# Designing a minibinder against a fibrillin-domain protein

The target is a plastid lipid-associated protein/fibrillin conserved domain-containing protein from unclassified Spirulinaceae, possibly just one domain of it.

Target sequence: MPLDIAFIASDWSTLSCLHSPMSDLDSSPPTAAIATLESLLSGPAPDRATLQAAIAQLERQRQRGTATDLAGCWLLIWTSGNGRFPARVVQCFTPETGHFENRLETPLGWLSVRSQATYTPQQRLEFVAKQARVELGALRFGLPLGSWAKGWLQTTYLDREWHLERGDRGGLALYHRLSN

Starting minibinder: MKIEITPKRGNKTIYISIDKDKGTLTVKVKDDDDDDEDPLIVYAAIALAFLLGGKIKEINIYFE

Predicted complex (target, then binder):
């Protein structure tokens, strides 16, 4: 009997209970663009044109960051290909070791792709996938991956709560930091 | 690239093949005499293709 992918995704919690102790927030622009992004977390999605304008405004800020700023785990909120993302996808980076992981989480378990990555001074995360793992109920296995599964992700905006990136295939993804 | 997987449980053998030039992920399931696991296999294939960052353009799954 086939599982309904939409059913599995609808059982996941959204990013709404994260606690961030960012007491030292900068009051600089772009406050309106960030407010637009925040409606993706807690309310109706903005229309595509409004969201794309907010993204363009953030990308024009030339916000700089280091590997330390990217460290930790981030929840995928929106992509240019899929819009508001219905599945719980978490991206984690540990700059000290180069560990980089994309994990899809479900009530039945998780899947992940683990990579070795380097964050360049140009804010490009260059990665080579090493292993995929599947842990879904009784279906549990690992798949080694070869160098064919490599690529890069370009940071285009990064602050304490939000991360925008463009991939080597042209896709745009918006992430929100998971609690620290 | 071709990878053979035997799940920890069950009597199935799962073959995964990736054609890098076409971006095709092919999954073949052998000895499929019980379809209770088929939805998890389909879901895993789709999820893996997604996590591979757009390198997969087509997914083919065969239950033999």

All structures and outcomes here are computed rather than measured, and real binding may differ.

## The helix and the loops beside the target's W148

Trial 1 is F50→Y in the binder's helix, where the phenylalanine rests on the target's F85 and V89. The predicted effect is to strengthen binding, so this becomes the running best. Y50 keeps F85 and trades V89 for L104, while the binder's Y43, I46 and A47 also reach F85. The helix may simply seat better against that ring.

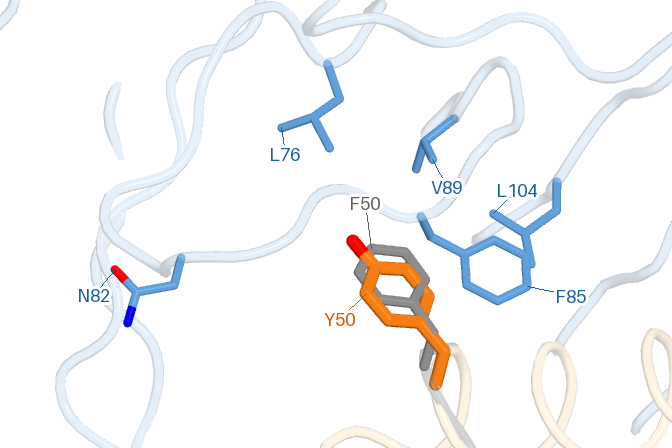
F50→Y near the target's F85, V89 and L104, with the old side chain gray, the new one orange and target residues blue. These views use one predicted model apiece and draw its polar contacts as dashes; the discussion ignores those that don't recur across predictions.

Trial 2, K20→L, replaces a binder loop lysine lying against the target's W148. The variant is predicted to bind far less tightly than the running best. It has no reliable placement on the target, so contacts cannot explain the loss.

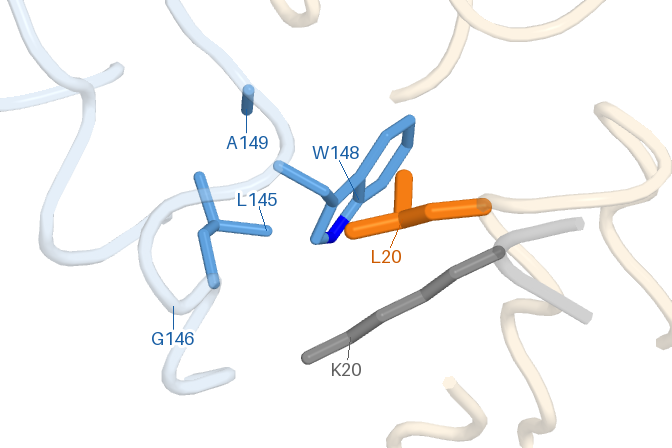
K20→L, overlaid on the earlier pose, near the target's L145 and W148.

Trial 3 is K55→G in another binder loop, where lysine leans on the target's W148 and hydrogen-bonds to the backbone of K150. Honestly, the mutant looks like a big step backward in the prediction. No convincing complex forms; glycine presumably gives up the packing and loosens the loop.

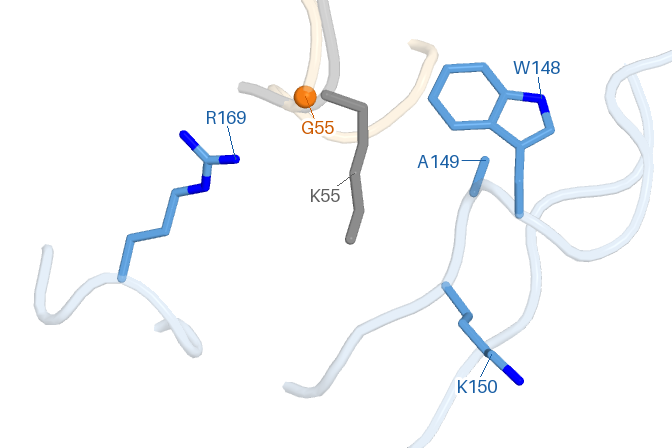
K55→G, overlaid on the earlier pose, near the target's W148, K150 and R169.

Trial 4, A47→L, enlarges a helix residue that touches the target's F85 and L111. The swap is expected to weaken binding. The docking becomes uncertain, and I suspect there is too little room for leucine.

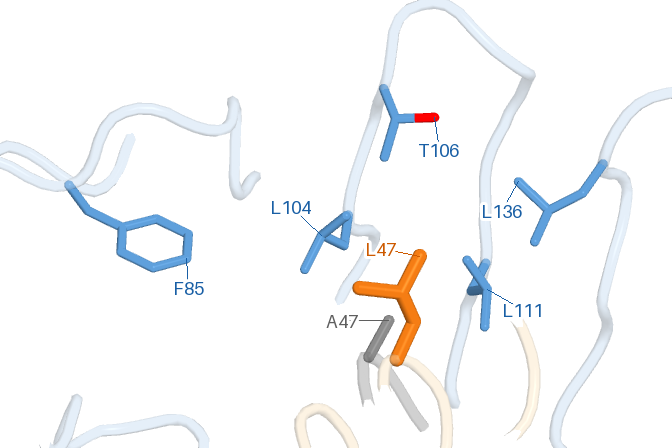
A47→L near the target's F85, L104 and L111.

Trial 5 pairs I5→K in the binder's first strand with K20→P; the old residues touch the target's F141 and W148, respectively. The pair is predicted to bind more tightly than the running best and is kept. K5 only grazes the target's A138, while P20 stays on W148. Proline may stiffen the loop and suit that flat ring, but neither swap can take the credit alone.

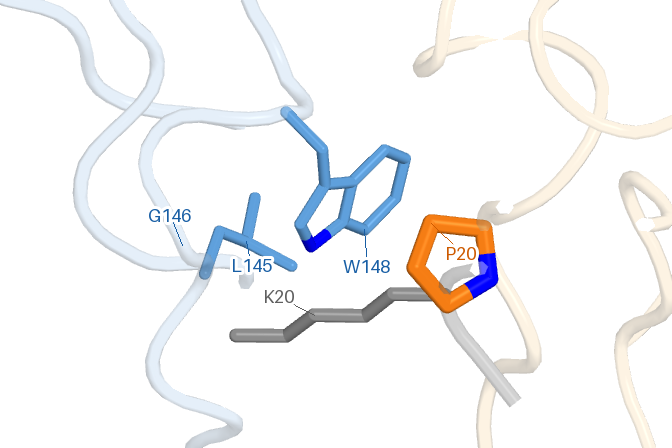
K20→P near the target's L145, G146 and W148.

Trial 6, I18→G, removes a side chain in the binder's second strand that also contacts the target's W148. In the prediction, this looks like a major setback. No dependable pose remains, probably because glycine both uncovers the tryptophan and destabilizes the strand.

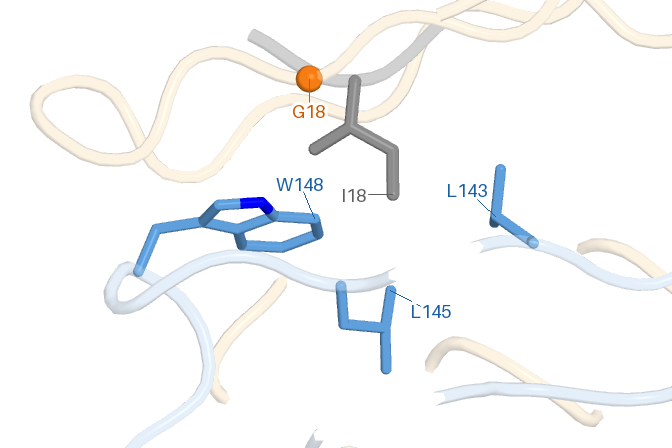
I18→G near the target's L143, L145 and W148.

## The helix face and the loop that follows it

Trial 7 combines A44→K and I46→V. The binder's A44 sits lightly against the target's L111, V134, L136 and L139, and its I46 meets the target's I5 and F85. Together the swaps weaken predicted binding severely. The binder finds no clear position; a charge among those hydrophobic side chains is the likelier culprit, though the swaps are not separated.

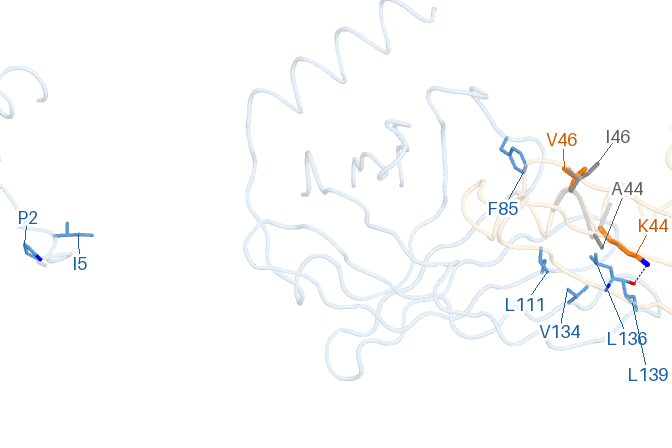
A44→K and I46→V near the target's I5, F85, V134 and L136.

Trial 8, L48→V, shortens a helix residue that contacts the target's L111 and V134. This variant is expected to bind much less tightly than the running best. Its pose is unresolved. Valine may be too short to fill the space, and it is a poorer helix former.

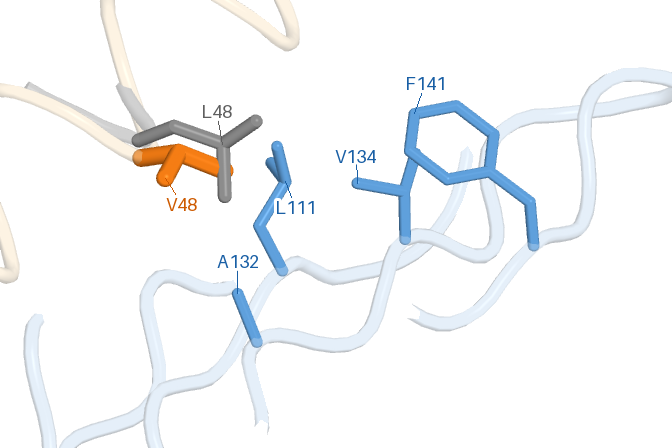
L48→V near the target's L111, V134 and F141.

Trial 9, Y43→F, takes the hydroxyl off a helix residue lying against the target's F85, T106 and L136. The modelled mutant looks like a step backward. F43 keeps T106 and L136, but it loses F85, as do the binder's I46 and A47. In this background, the hydroxyl may help hold the helix against the F85 loop.

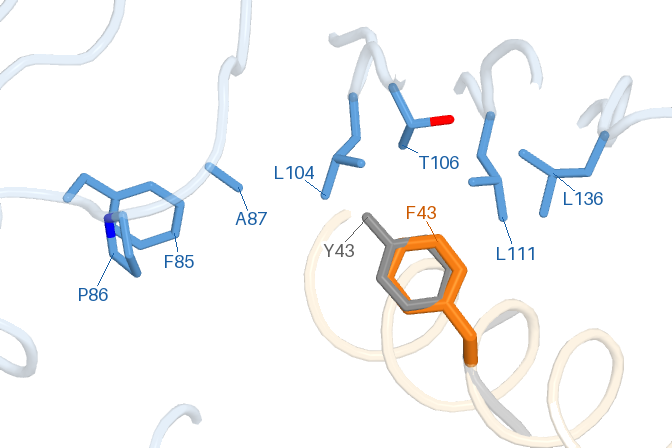
Y43→F near the target's F85, T106 and L136.

Trial 10 brings I46→H and K55→R. The binder's I46 touches the target's I5 and F85, while K55 has its W148 contact and its hydrogen bond to the K150 backbone. The computed effect is stronger binding, and both swaps carry forward. H46 makes no consistent contact. R55 keeps the lysine's interactions, reaches the target's F127 and forms a salt bridge with D168, despite the like charge of R169 nearby. Arginine is the more plausible contributor, but it is not tested alone.

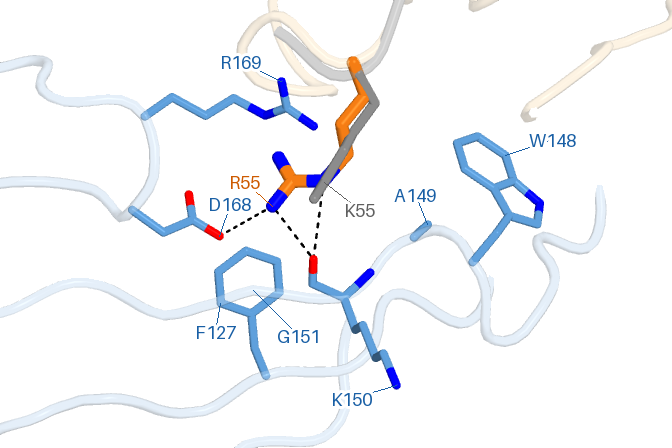
K55→R near the target's F127, W148, K150, D168 and R169.

Trial 11 is L48→I, at a leucine that now just brushes the target's L111, V113, A132 and L143. The variant is predicted to bind about as tightly as the running best, which stays unchanged. I48 settles against the target's V134 and F141. Unlike valine, it preserves leucine's volume, which may be what matters.

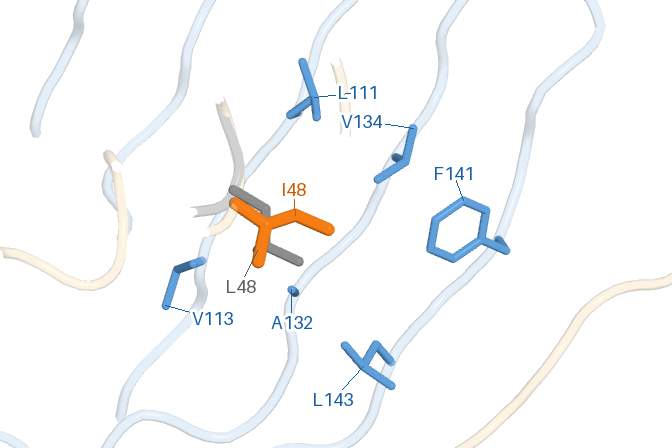
L48→I near the target's A132, V134 and F141.

Trial 12 revisits Y43→F, with the tyrosine now touching the target's T106 and L136. Honestly, this time the prediction looks like a wash, and tyrosine stays. F43 keeps both contacts and adds F85, while the binder's A47 reaches the target's L104. The hydroxyl's value seems to depend on the surrounding design.

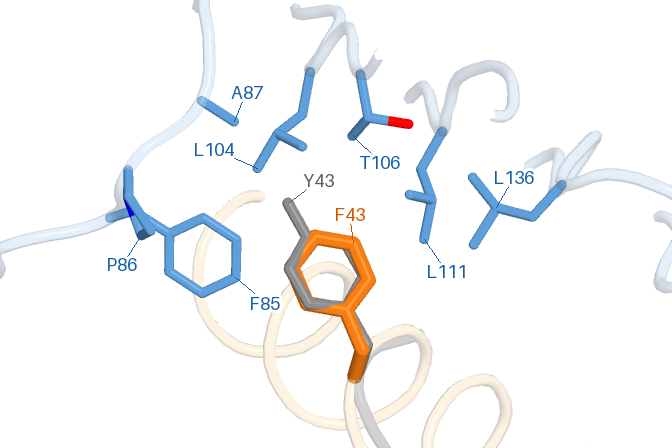
Y43→F near the target's F85, P86, T106 and L136.

Trial 13, L51→Y, changes a helix leucine nestled among the target's N102, L104, L111, S112 and V113. The swap sharply weakens predicted binding. Yet Y51 adds the target's I8 and R103 and hydrogen-bonds to the backbones of R103 and L104, losing only S112. The contacts do not explain the drop; perhaps the ring strains the fit, or its hydroxyl is costly to bury.

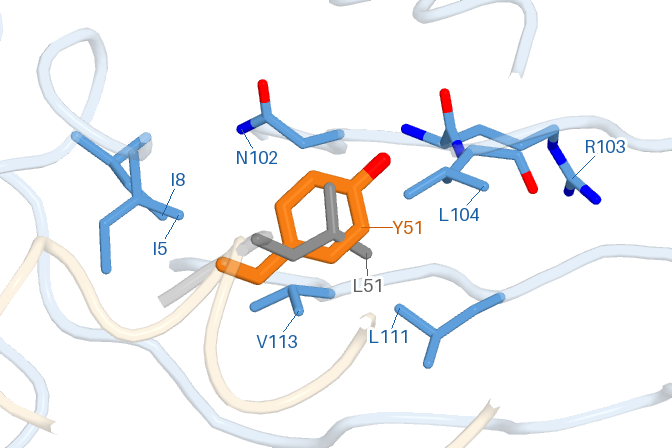
L51→Y near the target's N102, R103, L104 and V113.

## The binder's hairpin loop and first strand

Trial 14, P20→L, replaces the proline resting on the target's W148. The variant is expected to bind less tightly than the running best. L20 still touches W148, and the binder's K5 gains the target's L143. Leucine has now fared worse than both lysine and proline, so hydrophobic bulk appears insufficient here; loop shape may matter more.

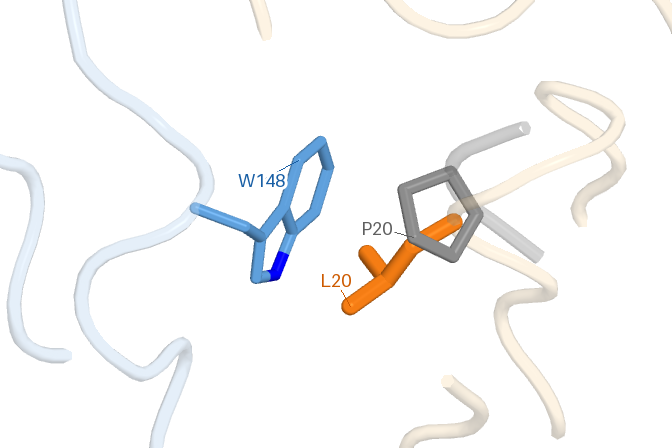
P20→L beside the target's W148.

Trial 15 is P7→V in the first strand, where proline contacts the target's F141. The modelled mutant looks like an improvement and becomes the running best. V7 touches the same ring, so no new contact explains the gain. Valine favors strands and restores a backbone NH, which may steady the binder's sheet.

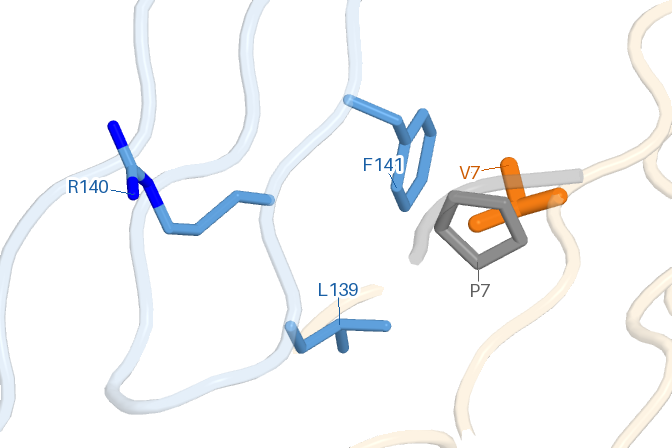
P7→V near the target's L139, R140 and F141.

## The middle of the helix

Trial 16 combines A47→Q and Y50→D. Both old residues contact the target's F85, with A47 also on L111 and Y50 on L104. The pair greatly weakens computed binding. Q47 keeps only L111, and D50 meets only the target's P2. The binder's H46 loses F85, Y43 loses a hydrogen bond to the target's P86 backbone, and L52 shifts from the target's V113 to L145. Two polar side chains probably unseat the helix from this hydrophobic patch, though the blame cannot be divided.

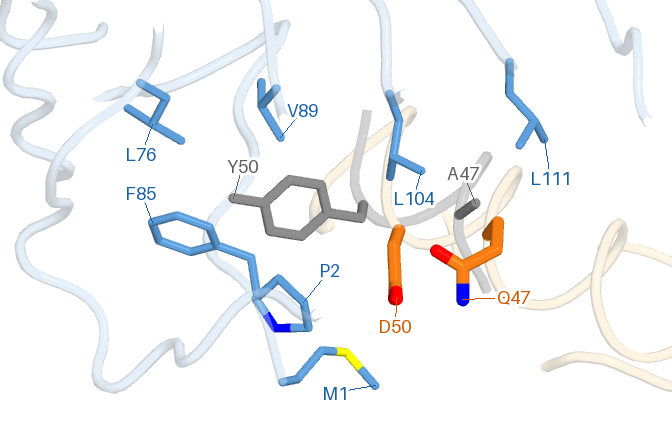
A47→Q and Y50→D near the target's F85, L104 and L111.

Trial 17 pairs A47→G with L48→I. The alanine rests on the target's F85 and L111, and the leucine skims L111, V113, A132 and L143. This variant is predicted to bind more tightly than the running best, and both swaps are kept. G47 only grazes the target, while I48 fits against A132, V134 and F141. The binder's I18, Y43 and L51 gain the target's L143, L111 and R103, respectively. Since L48→I alone was neutral in an earlier background, glycine or the combination may let the helix sit closer.

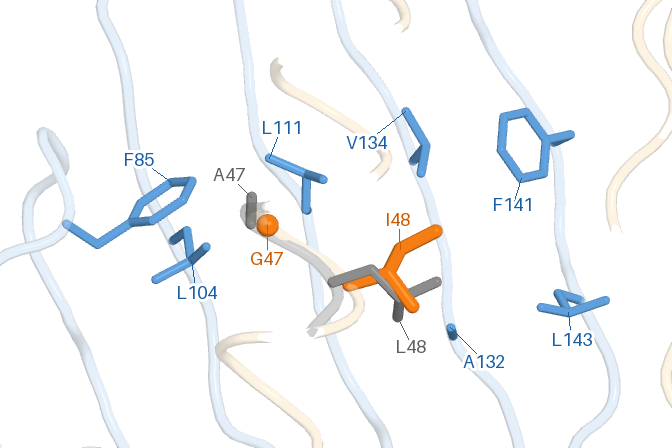
A47→G and L48→I near the target's F85, L111, V134 and F141.

## The whole interface

The design from trial 17 is the overall best, carrying I5→K, P7→V, K20→P, I46→H, A47→G, L48→I, F50→Y and K55→R. It has a confidently modelled interface and far better predicted binding than the start.

Final sequence: MKIEKTVKRGNKTIYISIDPDKGTLTVKVKDDDDDDEDPLIVYAAHGIAYLLGGRIKEINIYFE

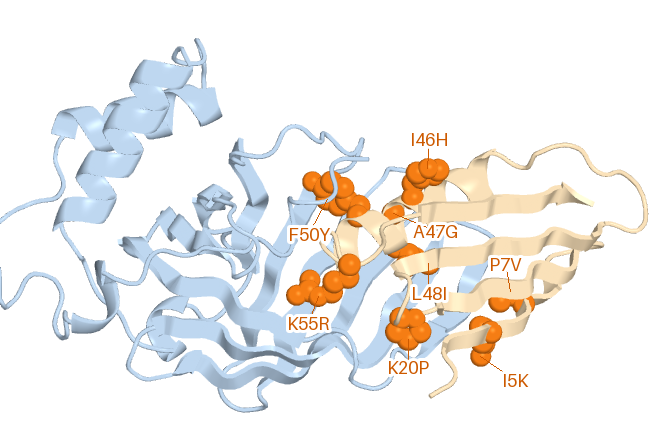
The final complex, with the target pale blue, the binder pale orange and side chains that differ from the start as orange spheres.

The predictions favor a closely fitting, mostly hydrophobic helix against the target's sheet and F85 loop. On the binder, that means aromatic rings at 43 and 50, with tyrosine favored at 50 and at least as good as phenylalanine at 43. Positions 44 and 47 are best kept small, 48 needs the bulk of leucine or isoleucine, and 51 prefers leucine to tyrosine.

Around the target's W148, the models favor the binder's I18, P20 and a long basic side chain at 55, where arginine can also reach the target's D168. Valine at binder position 7 suits the strand beside the target's F141.

The predictions argue against glycine at 18 or 55, leucine at 20 or 47, valine at 48 and, from paired swaps only, charge at 44 or 50. Extra contacts alone are a poor guide: this target appears to reward side chains that fit the available space.